# Side-chain changes in a minibinder against a bacterial SIR2-like domain

The binder covered a largely helical surface of a bacterial SIR2-like domain-containing protein, where exposed aromatic side chains lay among polar and charged ones and continued into a loop. The 93-residue minibinder met this surface mainly with its second and third helices.

Target sequence: MEIKGEHLLFLLGAGASVDAGIPISNQMVNNIEDLIVKHDDWKPYKDLYFYLKSSINYSDGILGKFNELFNVERLLIVITEIEKRESNIMYPFIGTWNIRLLDLAGNNFENIKKFHKLIRKQLNEWVGLRSYDDANYFQSFSSLSTDVGNLMKVFTLNYDMCFENIVGKDKTIELGFTKETNEWHQSNFENIEGKHYNLYKLHGSIDWYLSEEKLHKSQKIESEPELIFGIQHKMTSVDPYFYYSSVLRNSCFNEAKIIVVIGYSYADDYVNVILSQALNSRTELRIINVAPLFGRNEKTERDFIMKRLNLKSENQLINIDNKAKDFMTNIMNKEFFENNIGEPEGVPFE

Starting binder sequence: HEDLIEFFDDFQEEFLKELEEEMEEDEDDEENEDVENWFKRMFKDMRFLIENDDDDDDDDIEFVKFFLDRFKDAFENYFGFNGSEFFELFRFL

Nothing was assayed; all structures and effects on binding were model predictions. Each mutant was made from the current lead, initially the starting binder, and compared with it.

## L49Y

L49Y, in the binder's second helix, was predicted to strengthen binding. Leucine had rested against target K46 and F50. Tyrosine kept both contacts and added hydrogen bonds to target D47 and, through the backbone, to K46. A ring with a hydroxyl probably suited this boundary between aromatic and charged surface. The mutant became the current lead.

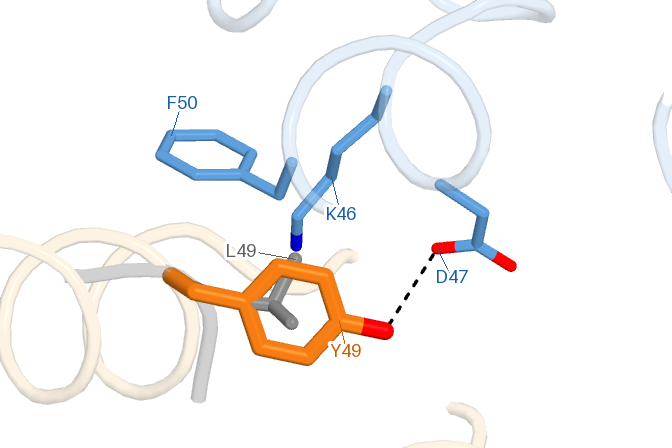
L49Y beside target K46, D47 and F50, with the old side chain gray, the new one orange and target residues blue. Throughout, dashed lines are the polar contacts of just the one model drawn; a bond that most other predictions lack is treated as absent in the text.

## R70L

R70L, in the third helix, left predicted affinity about the same. Arginine had hydrogen-bonded to target S54 and S55 and lain against Y58. Leucine made only nonpolar contact with S54 and Y58, which may have offset the lost bonds. The lead retained arginine.

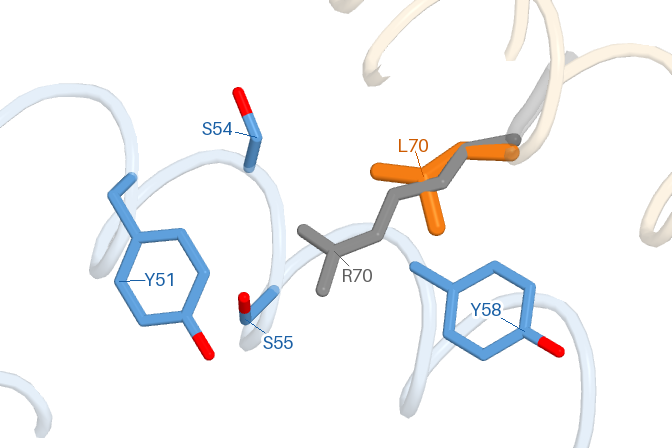
R70L with target Y51, S54, S55 and Y58.

## V35I

The second-helix change V35I had no clear effect on predicted binding and was not kept. Both side chains touched target F66, and the extra carbon of isoleucine found no new partner.

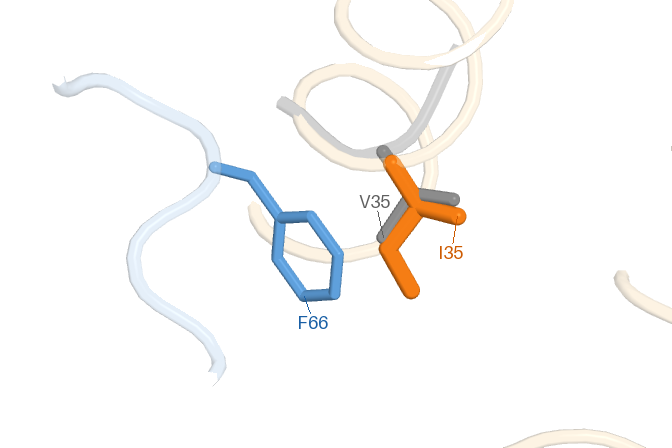
V35I next to target F66.

## E30A+D53N+N77D

E30A+D53N+N77D scored level with the current lead in the predictions and was set aside. Alanine removed a marginal contact with target K307. In the loop after the second helix, N53 replaced a salt bridge to target K46 with a hydrogen bond. In the third helix, D77 stayed against target I62 but lost the hydrogen bond to its backbone, as expected without an amide donor.

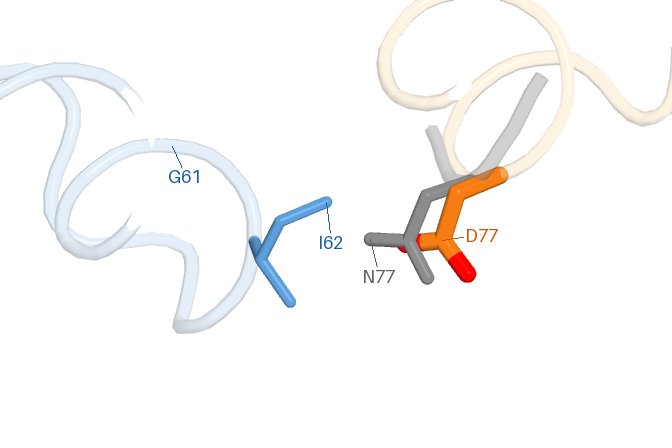
N77D near target G61 and I62.

## D73E

With D73E, in the third helix, predicted affinity was essentially unchanged. Either carboxylate hydrogen-bonded to target Y58 and lay against it, so the longer side chain offered nothing new. Aspartate stayed.

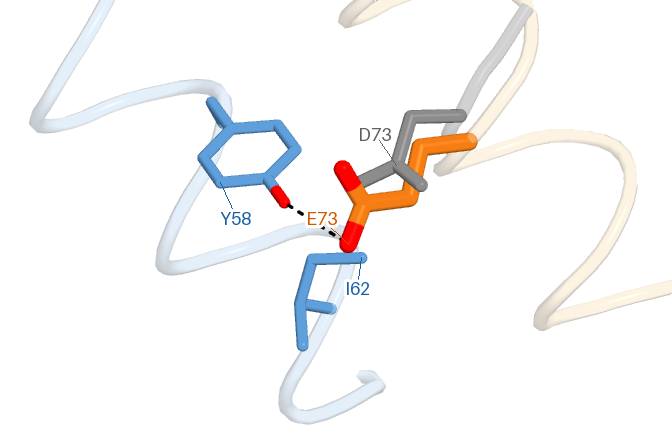
D73E with target Y58 and I62.

## D45N

D45N, in the second helix, was predicted to weaken binding and was rejected. Aspartate had formed a salt bridge with target K53 and a hydrogen bond with N57, despite sitting near the negative E33. Asparagine touched target F50 and K53 but made neither bond, and binder R70 lost its hydrogen bond to target S54. The attraction to K53 apparently outweighed any repulsion from E33.

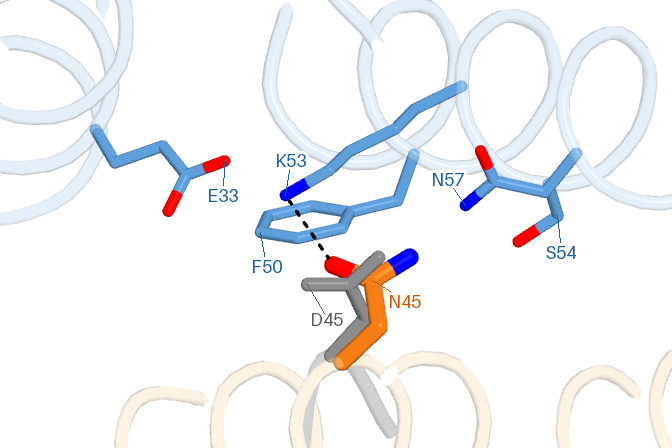
D45N among target E33, F50, K53, S54 and N57.

## D34Q

Predicted binding held steady with D34Q, which was not adopted. This second-helix aspartate had only grazed target F66 and N67. Glutamine settled against N67, but that peripheral contact seemed to add little.

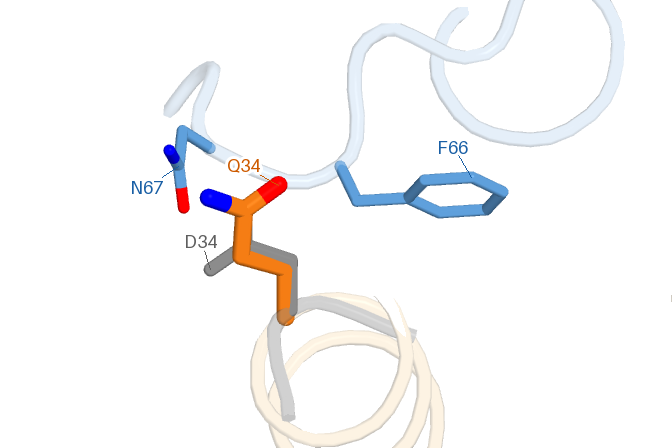
D34Q beside target F66 and N67.

## R41M+F67L+N77M

The R41M+F67L+N77M mutant was predicted to bind more weakly and was dropped. Second-helix R41 had hydrogen-bonded to the backbone of target F66 and leaned on L69, whereas methionine touched N57 instead. In the third helix, L67 hardly reached target S54, which phenylalanine had contacted, and M77 lost the hydrogen bond to the target I62 backbone. Binder D45 also lost its bond to target N57. Removing donors that held the target's backbone may have mattered, but no single change could be blamed.

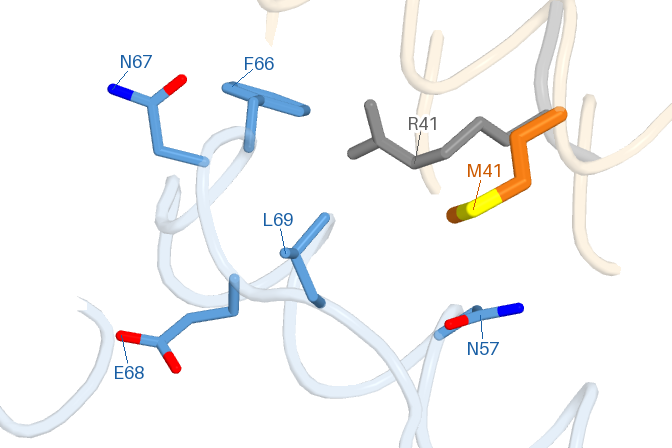
R41M with target N57, F66, N67, E68 and L69.

## V35D+D45S+N52W

For V35D+D45S+N52W, predicted affinity decreased sharply, and the mutant was discarded. It could not be placed reliably on the target, so its contacts were unknown. These second-helix changes put a charge where valine had met target F66, removed the carboxylate paired with target K53, and added a bulky ring where asparagine had fitted against target V37. Any of them could have contributed.

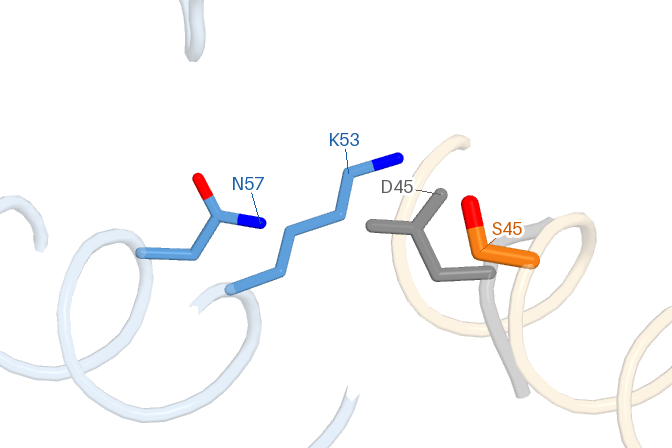
D45S near target K53 and N57, with the mutant laid onto the earlier design's pose.

## W38Y

W38Y, in the second helix, was predicted to boost binding. Tryptophan had lain against target N57, G61 and F66, with a hydrogen bond to the N57 backbone. Tyrosine preserved all of this and also bonded to the G61 backbone, while binder R41 gained a bond to the backbone of target E68. The smaller ring and its hydroxyl probably fitted better where glycine left the main chain accessible. This mutant, carrying L49Y+W38Y, became the current lead.

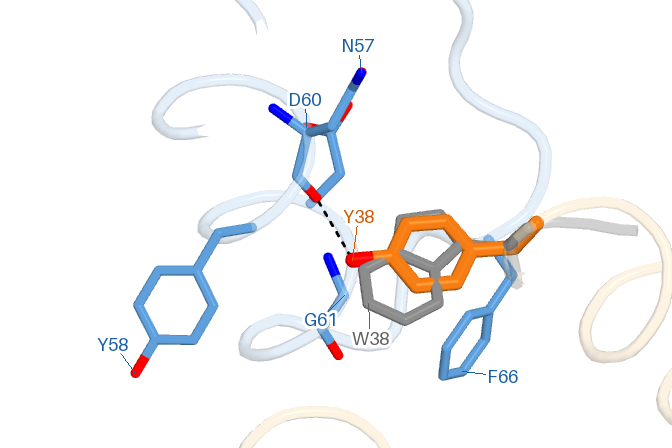
W38Y among target N57, Y58, D60, G61 and F66.

## F79Y

F79Y, in the third helix, was predicted to diminish binding and was not kept. Neither residue made lasting contact with the target, so the contacts did not explain the result. The hydroxyl may have disturbed the binder's own packing.

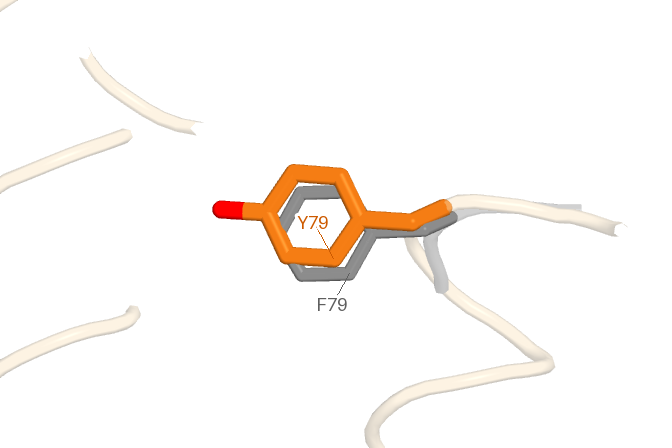
F79Y, with no target residue close enough to be drawn.

## E30I+V35E+D53E

E30I+V35E+D53E scored far below the current lead in predicted binding and was rejected. Binder position 30 stayed clear of the target. E35 still touched target F66, but brought a charge to a hydrophobic contact. E53 kept the salt bridge to target K46 while approaching the negative D47. Either acid could have been costly, although both mutants with an acid at position 35 had now fared very poorly.

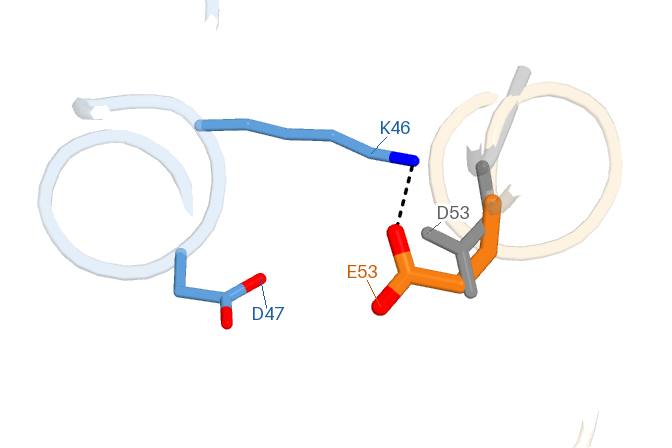
D53E beside target K46 and D47.

## Y49E

Y49E was predicted to weaken binding greatly, so tyrosine remained. Glutamate still touched target F50 but lost the hydrogen bonds to K46 and D47, and placed its negative charge near D47. Binder F63 and F67 also lost contact with target Y51 and S54, respectively. Charge repulsion and the missing ring probably both counted, consistent with tyrosine outperforming leucine here.

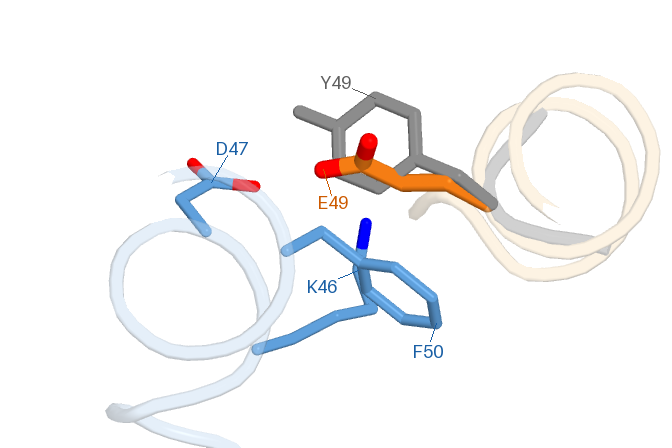
Y49E with target K46, D47 and F50.

## F8V+F63M+A74V

With F8V+F63M+A74V, predicted affinity increased. Position 8, in the binder's first helix, lay away from the target throughout. In the third helix, M63 kept the contact with target Y51 and exchanged F50 for R100. A74 had only brushed target Y58 and I62, whereas valine nestled among Y58, G61, I62 and F66. Filling that hydrophobic space was a plausible source of the gain, but no change was tested alone. All three entered the current lead.

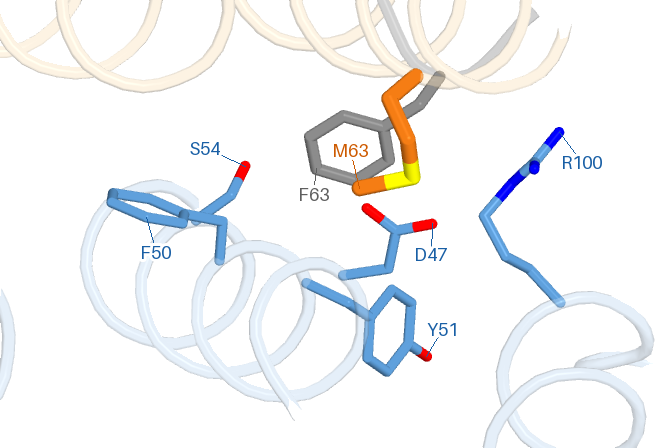
F63M among target D47, F50, Y51, S54 and R100.

## M42Q+E62D+D73E

M42Q+E62D+D73E was predicted to bind about as tightly as the current lead and was not retained. Second-helix Q42 added a hydrogen bond to target N57, which methionine had simply touched. The shorter D62, in the third helix, lost the salt bridge to target R100, and E73 again preserved the bond to target Y58. Binder R41 lost its bond to the target E68 backbone. Gains and losses may have cancelled.

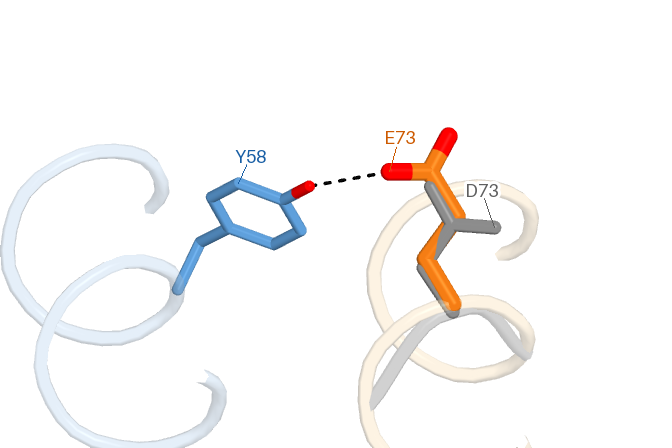
D73E next to target Y58.

## D53S

The loop change D53S made no appreciable difference to predicted binding and was not adopted. Serine replaced the salt bridge to target K46 with a hydrogen bond, and binder Y49 lost its backbone bond to that lysine. As with asparagine earlier, a neutral polar partner appeared sufficient.

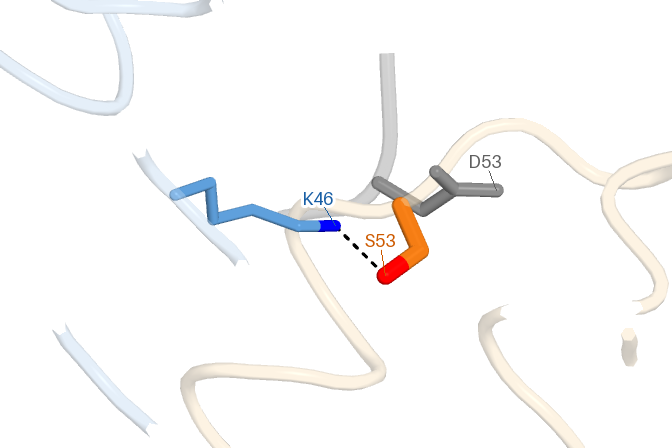
D53S beside target K46.

## Final design

The best design carried F8V+W38Y+L49Y+F63M+A74V. It was predicted to bind far more tightly than the starting binder, and its interface was modelled with confidence.

Final binder sequence: HEDLIEFVDDFQEEFLKELEEEMEEDEDDEENEDVENYFKRMFKDMRFYIENDDDDDDDDIEMVKFFLDRFKDVFENYFGFNGSEFFELFRFL

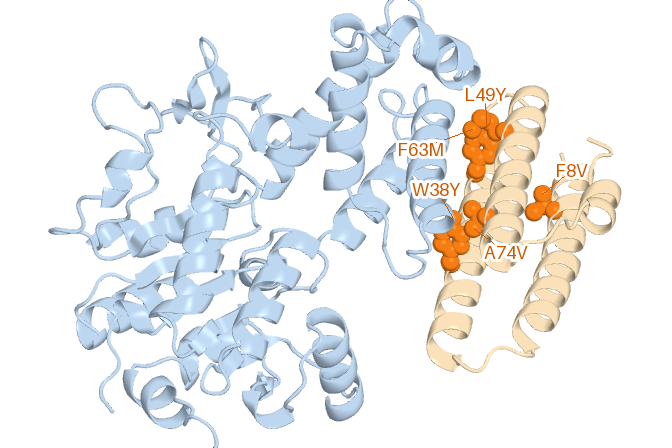
The final complex, with the target pale blue, the binder pale orange and side chains that differ from the start as orange spheres.

## What the target wants from a binder

The predictions favored tyrosine at two binder positions, each combining ring contact with hydrogen bonding: Y49 against target K46, D47 and F50, and Y38 against target N57, G61 and F66. They also favored an acid at binder position 45, facing target K53. Less directly, they supported small hydrophobic residues at binder positions 35 and 74 around target F66, and methionine at 63 against target Y51 and R100. Binder R41 and N77, which bonded to the target's backbone, and F67 seemed worth keeping, although they were only changed in combinations.

Other binder positions were more permissive in the models. Position 70 accepted arginine or leucine, 73 either acid, 34 aspartate or glutamine, and 53 aspartate, asparagine or serine.

The predictions argued against glutamate at binder position 49 near target D47, loss of the charge at 45, and tyrosine at 79, even though that residue lay outside the interface. On the weaker evidence of combined changes, they also disfavored an acid at binder position 35, and possibly glutamate at 53 or tryptophan at 52.